Target, a YkuD domain-containing protein from Bradyrhizobium (possibly a single domain of it): MRVTLGSTLFALAASGFLYMIPQEAPDPRIRQSFRLWQGHAYVVVVKYPIGKLKSARLYENGKALGPPNSDPQDISLKGSGLYKLYRQSDETTPILMFSTSDNTDPNTNGRKYRLE

Starting binder, a nanobody of 119 residues: EVQLLESGGGEVQPGGSLRLSCAASGFTSNNYLESWYRQAPGKQREWVSVIDSSGETNYAESVKGRFTISRDNAKNTLYLQMSSLRAEDTAVYYCAKLIVRNGNIYHYWGQGTLVTVKP

Co-folded model of the target and the binder:
Amino acid sequence: MRVTLGSTLFALAASGFLYMIPQEAPDPRIRQSFRLWQGHAYVVVVKYPIGKLKSARLYENGKALGPPNSDPQDISLKGSGLYKLYRQSDETTPILMFSTSDNTDPNTNGRKYRLE
Amino acid sequence: EVQLLESGGGEVQPGGSLRLSCAASGFTSNNYLESWYRQAPGKQREWVSVIDSSGETNYAESVKGRFTISRDNAKNTLYLQMSSLRAEDTAVYYCAKLIVRNGNIYHYWGQGTLVTVKP
């Protein structure tokens, strides 16, 4: 995309909101920093419907991770984008356990994570 | 004032069995994952087994078929039934709980109980 066209569009839009928005907004389903669990596996509290946990799709910078519903040992030891959502018996807020595509730290690798 | 206390460790011959217990106090019902870990002398702590709130279990490959994790919610106690024990199972065993409280994740650990498998 040409910078000149982008600059014109920014000027025409004329709001700080565009400069705030061009960085991907945090996914409202993932509201916290990621806690290392073990090996390559990180955990985070997420907002996601309990009845749809097995069909959840996790994206890293728009690219699908997976396979989903992986065993925690595989997420921890193999990593490479494996993930699973865990339910909590007393609450509606599940936990996502996942690894990044290349086994980097998701808190520092500059990437955006989104659940669908 | 959350506390986890492991018990049931001891000495056993190869092929023997032990049941480890982890009594929890001060915990709410917000448990997500309950786990066993172990650490042999001079080695890094390694994951052994996990049970989630729905009762789904998983095991490290090295213990599959020999160890069974279970939970008694009425006693607030986590168990590890160990069978067909081998010398390489010698370690300090720890229980751990991953909970959510006020939107934050906390990972609590017990003190450990020693299991020694000797001829």
């Amino acid at each position: 995309m040409r910078v000149t066209l982008g600059s014109t569009l920014f000027a025409l839009a004329a709001s700080g909101f565009l400069y705030m928005i061009p960085q991907e907004a945090p996914d409202p389903r993932i509201r916290q920093s990621f806690r290392l669990w073990q090996g390559h596996a990180y955990v985070v509290v997420v907002k996601y419907p309990i009845g749809k946990l097995k069909s959840a799709r996790l994206y890293e910078n728009g690219k699908a991770l997976g396979p989903p519903n992986s065993d925690p040992q595989d997420i921890s030891l193999k990593g490479s984008g494996l993930y699973k959502l865990y339910r909590q018996s007393d609450e509606t807020t599940p936990i996502l356990m996942f690894s990044t595509s290349d086994n980097t730290d998701p808190n520092t690798n500059g990437r955006k994570y989104r659940l669908e | 004032e959350v506390q986890l206390l492991e018990s049931g460790g001891g000495e056993v011959q190869p092929g023997g069995s032990l049941r480890l217990s982890c009594a929890a106090s001060g915990f709410t019902s917000n448990n997500y994952l309950e786990s066993w870990y172990r650490q042999a002398p001079g080695k890094q702590r390694e994951w052994v087994s996990v049970i989630d709130s729905s009762g789904e279990t998983n095991y490290a490959e090295s213990v599959k078929g020999r160890f069974t994790i279970s939970r008694d919610n009425a006693k607030n106690t986590l168990y590890l039934q160990m069978s067909s024990l081998r010398a390489e199972d010698t370690a300090v065993y720890y229980c751990a709980k991953l909970i959510v409280r006020n939107g934050n994740i906390y990972h609590y650990w017990g003190q450990g109980t020693l299991v020694t498998v000797k001829p």

The site on the target includes strand residues such as Arg35, Trp37, Val43 to Val45, Lys84, Tyr86 and Ile95. Loops contribute Gln32, Asp71 and the polar stretch from Arg87 to Asp90, while helices supply Lys54, Pro72 and Gln73. Residues are numbered sequentially along each chain, not by an antibody scheme.

All structures and binding effects here are computed predictions, not measurements. Each variant is built on and compared with the reference, the best design so far, which is initially the starting binder.

Q: I need a binder at least as good as the reference. Does p.Ser53Asp clear that bar?

A: Yes, it is predicted to roughly match it, though a tie leaves the reference in place. The substitution adds a negative charge to CDR2. Neither design has a reliably modeled position on the target, so there are no contacts to compare.

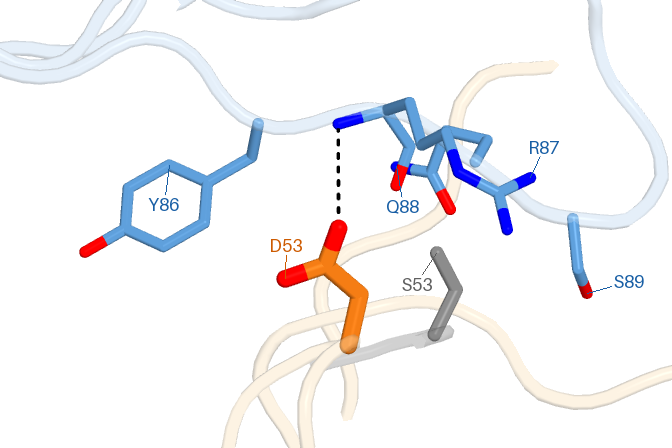
Binder substitution p.Ser53Asp, with the old side chain in gray, the new one in orange and target residues Tyr86 to Ser89 in blue. Each close-up shows one of several predicted models, with close polar atoms joined by dashes; the description keeps to bonds found in a majority of the models.

Q: What's the likely effect of p.Glu34Met + p.Asn58Asp?

A: Likely no real change in predicted binding, so the reference stays. CDR1 trades an acid for a hydrophobic side chain, and CDR2 gains an acid. How the binder docks remains uncertain.

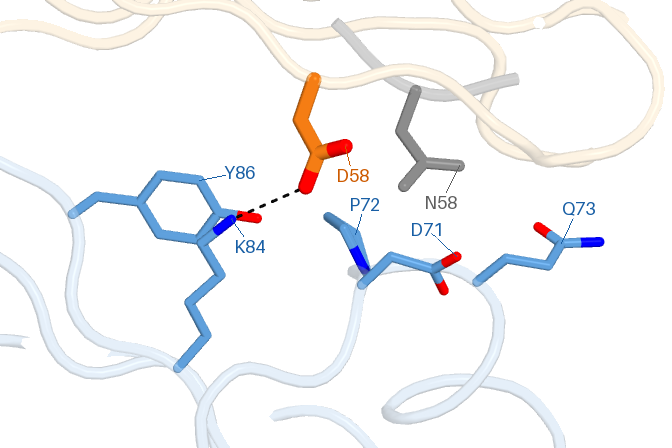
The p.Asn58Asp substitution, with target Asp71, Pro72, Gln73, Lys84 and Tyr86.

Q: If p.Asn58Asp alone went into the binder, would the complex be more or less stable?

A: About equally stable in the prediction, and it is not kept. With the previous variant, this suggests that neither the CDR2 acid nor binder Met34 matters much while the docking is unsettled.

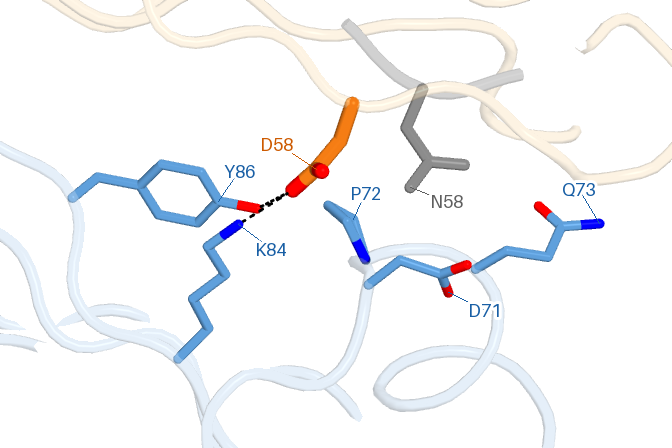
The lone p.Asn58Asp substitution, with target residues including Pro72 and Tyr86.

Q: Does p.Ser54Lys + p.Leu98Phe retain, exceed or fall short of the binding of the reference?

A: Its predicted binding falls short, and it is dropped. CDR2 gains a long, positive side chain and CDR3 an aromatic ring. No trustworthy contacts explain the loss, and either substitution could be responsible.

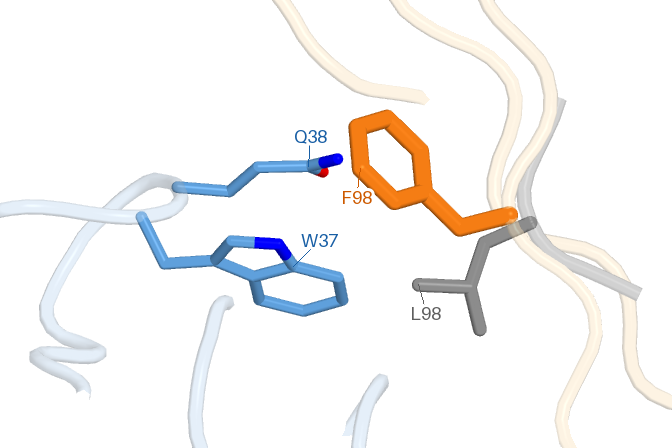
The p.Leu98Phe substitution, with the old binder overlaid on the new pose and target Trp37 and Gln38 drawn.

Q: Is p.Leu98Val + p.Ile105Tyr at least as good as the reference?

A: No, it is predicted to be worse and is set aside. One CDR3 side chain shrinks and another turns aromatic, with the docking still unresolved. Both variants replacing binder Leu98 lose ground, but neither tests that position alone.

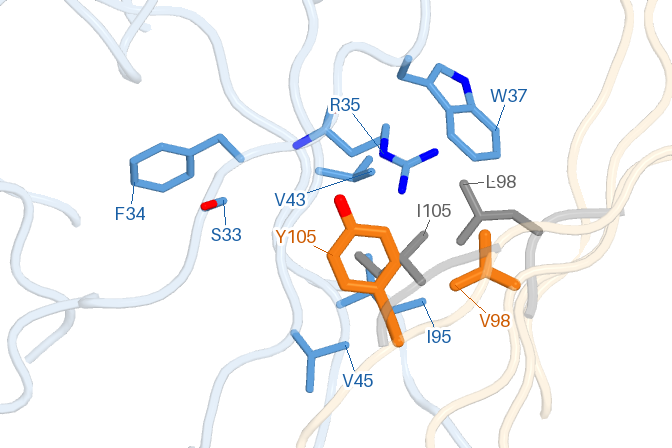
The p.Leu98Val + p.Ile105Tyr pair, with target residues including Arg35, Trp37, Val43 and Ile95.

Q: What is p.Val100Phe + p.Asn104Gln likely to do?

A: It is expected to weaken binding, so the starting binder remains the reference. Both substitutions enlarge CDR3 side chains, but the modeled complexes are too uncertain to show why the pair hurts.

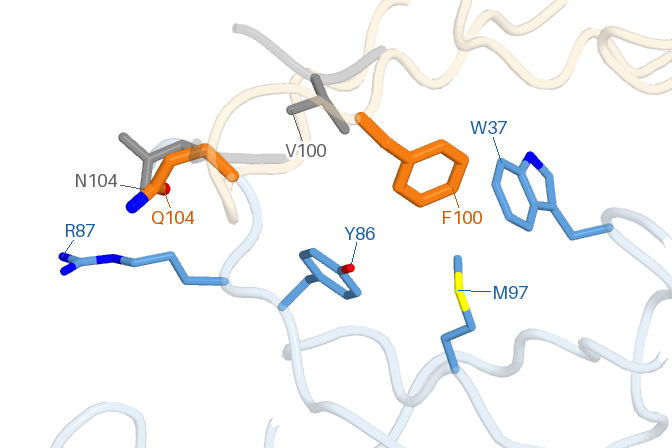
The p.Val100Phe + p.Asn104Gln pair, with the old binder superimposed on the new pose and target Trp37, Tyr86, Arg87 and Met97 drawn.

Q: Would p.Asn31Tyr make the complex more or less stable?

A: Far more stable, by prediction, and this variant becomes the reference. The binder now has a well-defined place on the target. Its CDR1 Tyr31 rests against target Ser89 and hydrogen-bonds with it, including backbone to backbone. Asparagine has the same backbone groups, so the ring may help by adding packing surface and steadying the loop.

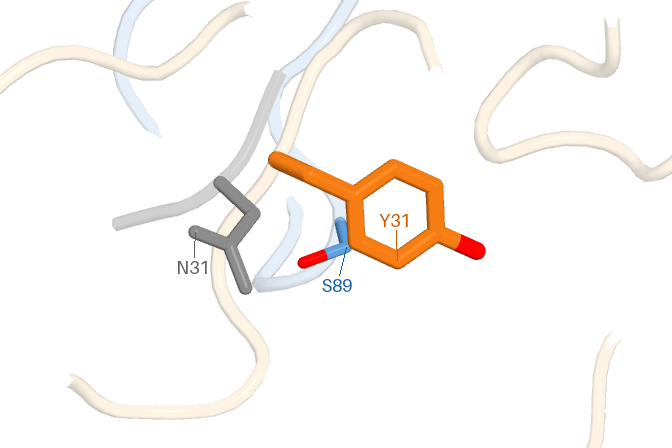
The p.Asn31Tyr substitution, with target Ser89.

Q: Does p.Leu33Val + p.Ile99Val match the reference, beat it or fall short?

A: It falls far short in predicted binding and is discarded. In the reference, CDR1 Leu33 lies against target Trp37 and Tyr86, while CDR3 Ile99 makes no consistent target contact. The variant no longer docks reliably. Valine may be too short to reach those rings, though an indirect effect of binder position 99 cannot be excluded.

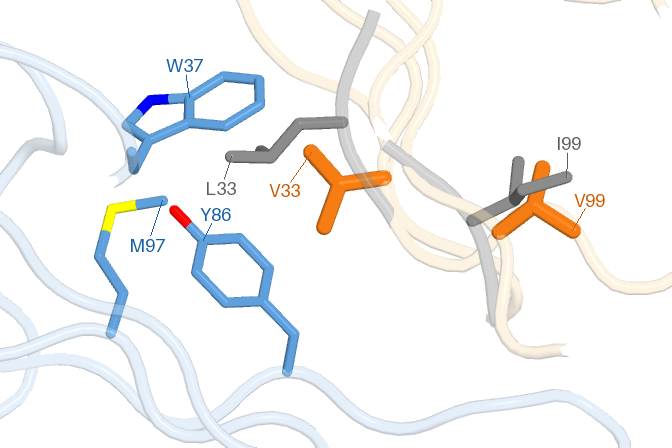
The p.Leu33Val + p.Ile99Val pair, with target Trp37, Tyr86 and Met97.

Q: Does p.Ser53Arg meet the standard set by the reference?

A: No, it is predicted to bind far worse and is not kept. CDR2 Ser53 hydrogen-bonds to the backbone of target Arg87 and touches target Ser89. With arginine, the binder's placement becomes uncertain, plausibly because so long a side chain cannot fit close to that loop.

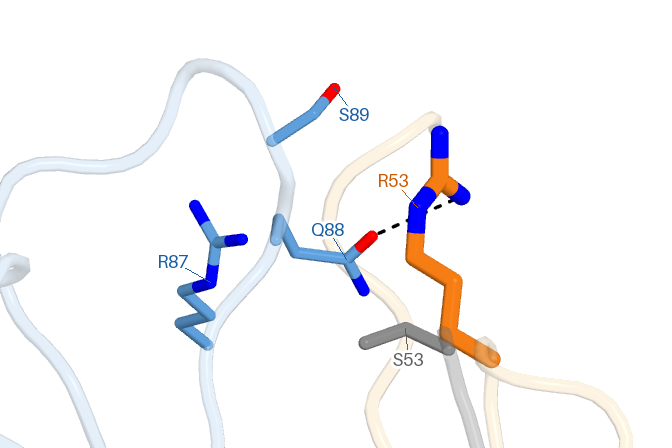
The p.Ser53Arg substitution, with target Arg87, Gln88 and Ser89.

Q: What's the likely effect of p.Tyr32Gly + p.His107Gln?

A: A large predicted gain in binding, and both join Tyr31 in the new reference. CDR1 Tyr32 lies across target Tyr86 to Gln88 and Thr93 to Ile95, hydrogen-bonding to the Thr93 backbone. Gly32 gives this up for a backbone-to-backbone hydrogen bond with target Gln88. In CDR3, His107 only grazes target Arg35 and Trp37, whereas Gln107 packs against and hydrogen-bonds to that arginine.

The binder also shifts. Its Tyr31 gains packing and a hydrogen bond with target Asp90, and its Leu33 reaches target Ile95. Binder Ser29 and Tyr31 lose backbone hydrogen bonds to target Ser89, and binder Asn30 leaves target Gln88. Removing the ring may let the backbones approach, and glutamine's amide suits arginine, but the gain cannot be assigned to either substitution alone.

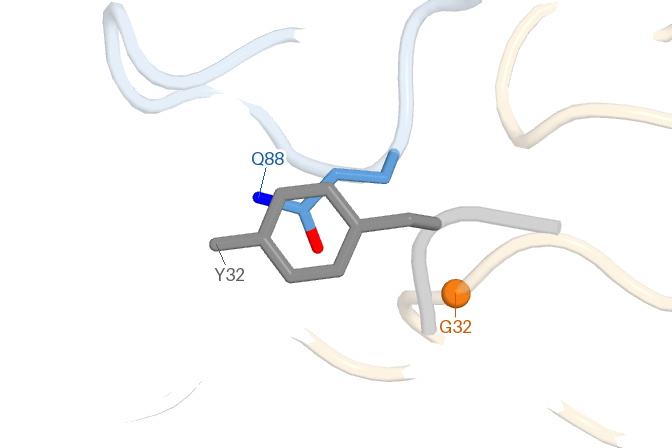
The p.Tyr32Gly substitution, with the old binder overlaid on the new pose and target Gln88 drawn.

Q: With p.Asn58Tyr + p.Val100His in the binder, would the complex be more or less stable?

A: Far less stable, as computed, so the reference stands. CDR2 Asn58 touches target Pro72 and hydrogen-bonds to Tyr86; tyrosine contacts both and target Asp71 but lacks the bond. CDR3 Val100 nestles against target Val45, Gln88 and Ile95, whereas histidine meets Val45 and Thr93. Binder Tyr31 also leaves target Asp90, and binder Gly32 loses its bond to target Gln88. Either larger side chain could be displacing the binder.

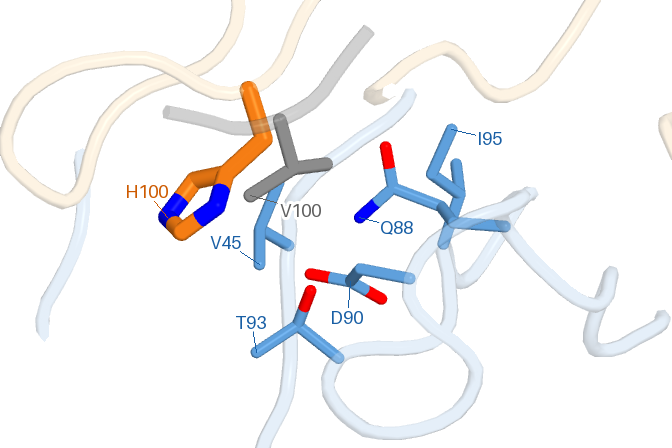
The p.Val100His substitution, with target Val45, Gln88, Asp90, Thr93 and Ile95.

Q: Does p.Ser53Leu retain, exceed or fall short of the reference's binding?

A: It is predicted to fall far short and is dropped. CDR2 Ser53 now touches target Gln88 and uses its hydroxyl to bond to the backbone of target Arg87 and Ser89. Leucine keeps a backbone-to-backbone bond with Arg87 and packs along this stretch, but has no hydroxyl. The hydrogen bond from binder Tyr31 to target Asp90 also disappears. Extra packing seems a poor exchange for polar bonds here.

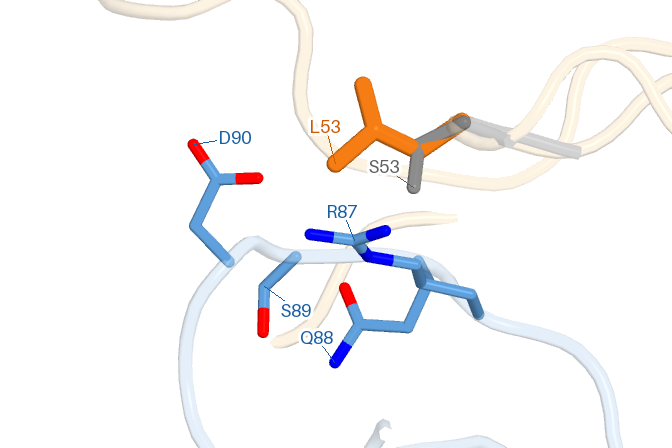
The p.Ser53Leu substitution, with target Arg87 to Asp90.

Q: I need to at least equal the reference. Does p.Leu33Phe + p.Ser53Ala manage that?

A: No, its predicted binding is much weaker, and neither substitution is kept. In CDR1, Phe33 retains target Tyr86 but trades Ile95 for Trp37 and Met97. In CDR2, Ala53 touches target Gln88 and Ser89 without serine's hydrogen bonds. Binder Asn30 takes over target Asp90 from Tyr31, which returns to the target Ser89 backbone, and binder Gly32 loses its bond to target Gln88. The missing hydroxyl, the added ring or both may cause this rearrangement.

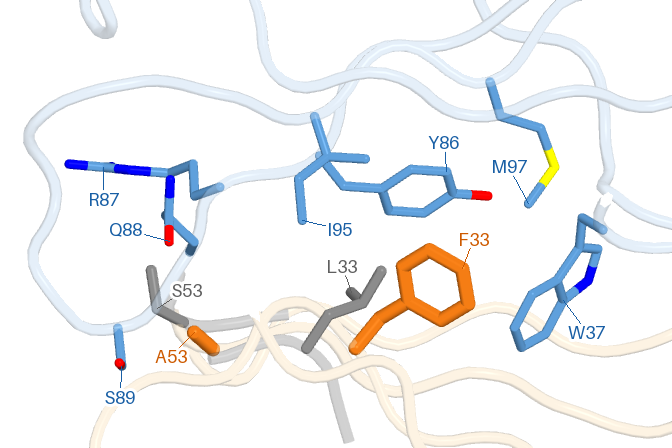
The p.Leu33Phe + p.Ser53Ala pair, with target Trp37, Tyr86 to Ser89, Ile95 and Met97.

Q: What effect should I expect from p.Gly103Tyr?

A: A predicted loss in binding, leaving the reference unchanged. CDR3 Gly103 only brushes target Gln32 and Val45. Tyrosine lies against target Val45, Lys47 and Thr93 and hydrogen-bonds to the lysine, while binder Tyr31 loses its packing with target Asp90. The contacts do not clearly explain the loss; glycine's flexibility may matter to the loop.

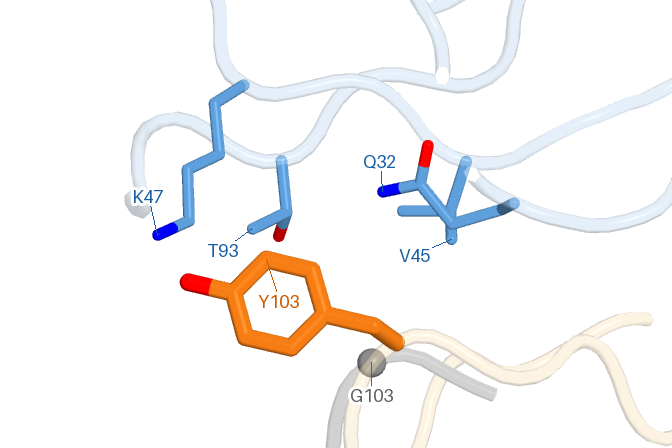
The p.Gly103Tyr substitution, with target Gln32, Val45, Lys47 and Thr93.

Q: Would p.Glu56Trp leave the complex more or less stable?

A: Much less stable in the prediction, so it is not carried forward. CDR2 Glu56 forms salt bridges with target Lys54 and Lys84. With bulky, uncharged tryptophan, no dependable docking emerges, suggesting that this positive patch favors an acidic partner.

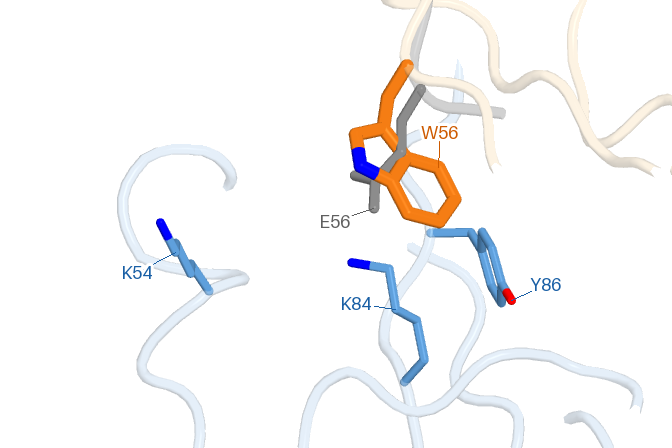
The p.Glu56Trp substitution, with target Lys54, Lys84 and Tyr86.

Q: Does p.Asn58His equal, surpass or trail the reference?

A: It trails far behind in predicted binding and is set aside. CDR2 Asn58 sits against target Pro72 and bonds to Tyr86, whereas the histidine variant cannot be placed with confidence. As with tyrosine, a ring may fit poorly here. Similarly sized aspartate makes little difference, but is tested only in a binder without settled docking.

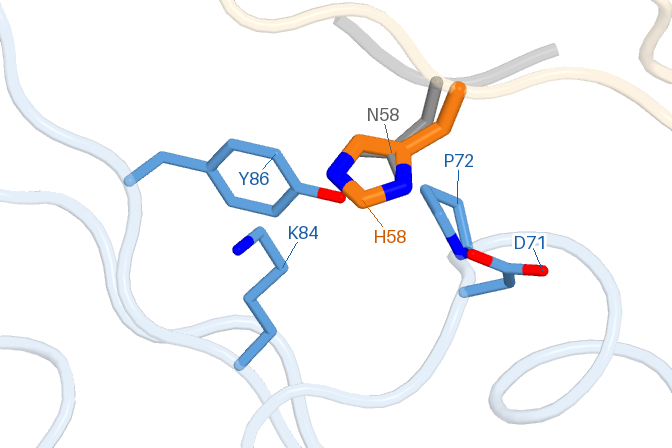
The p.Asn58His substitution, with target Asp71, Pro72, Lys84 and Tyr86.

Q: Does p.Gly32His + p.Tyr59Lys clear the bar set by the reference?

A: No, it is predicted to miss by a wide margin and is not kept. CDR1 Gly32 bonds to the backbone of target Gln88, while CDR2 Tyr59 has only slight contact with target Asp71. The variant has no clear binding geometry. Histidine may obstruct the backbone approach, but the lysine could also contribute.

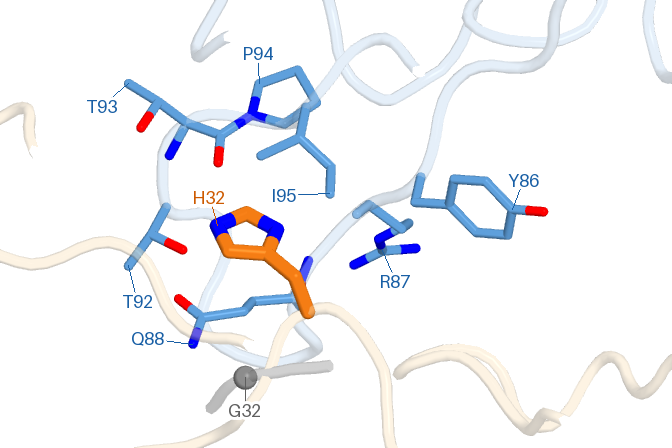
The p.Gly32His substitution, with target Tyr86 to Gln88 and Thr92 to Ile95.

The best design overall carries p.Asn31Tyr + p.Tyr32Gly + p.His107Gln. It has a confidently modeled interface and is predicted to bind far better than the starting binder.

Its sequence: EVQLLESGGGEVQPGGSLRLSCAASGFTSNYGLESWYRQAPGKQREWVSVIDSSGETNYAESVKGRFTISRDNAKNTLYLQMSSLRAEDTAVYYCAKLIVRNGNIYQYWGQGTLVTVKP

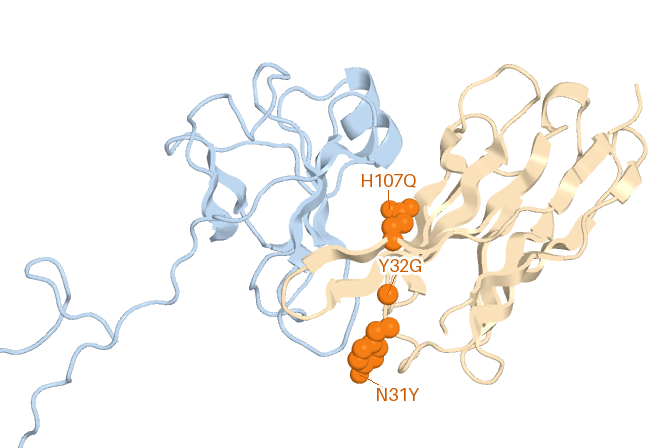
The whole final complex, with the target in pale blue, the binder in pale orange and side chains that differ from the start as orange spheres.

The predictions favor a binder that fits closely along the target's Arg87 to Asp90 loop. That means tyrosine at binder position 31 to meet target Ser89 and Asp90, glycine at 32 to pair with the target Gln88 backbone, and a small hydroxyl side chain at 53 to bond to the loop's backbone. They also favor an acid at binder position 56 facing target Lys54 and Lys84, and a compact amide at 58 for target Tyr86. Binder Gln107 offers another amide to target Arg35, though it is introduced only alongside Gly32.

Aliphatic side chains cover the hydrophobic strands in the model: binder Leu33, Leu98 and Val100 gather around target Ile95, and binder Ile105 meets target Val43 and Val44. The framework adds contacts that no variant tests, including binder Tyr37 and Trp47 with target Trp37, and binder Lys64 with target Asp71.

The predictions disfavor leucine or arginine at binder position 53 and the rings tried at 56, 58 and 103. Replacing binder Gly32, Leu33, Leu98 or Val100 also looks risky, though that evidence comes from paired substitutions. Added bulk can bring new contacts yet weaken predicted binding, so it is best avoided where it costs existing hydrogen bonds or salt bridges.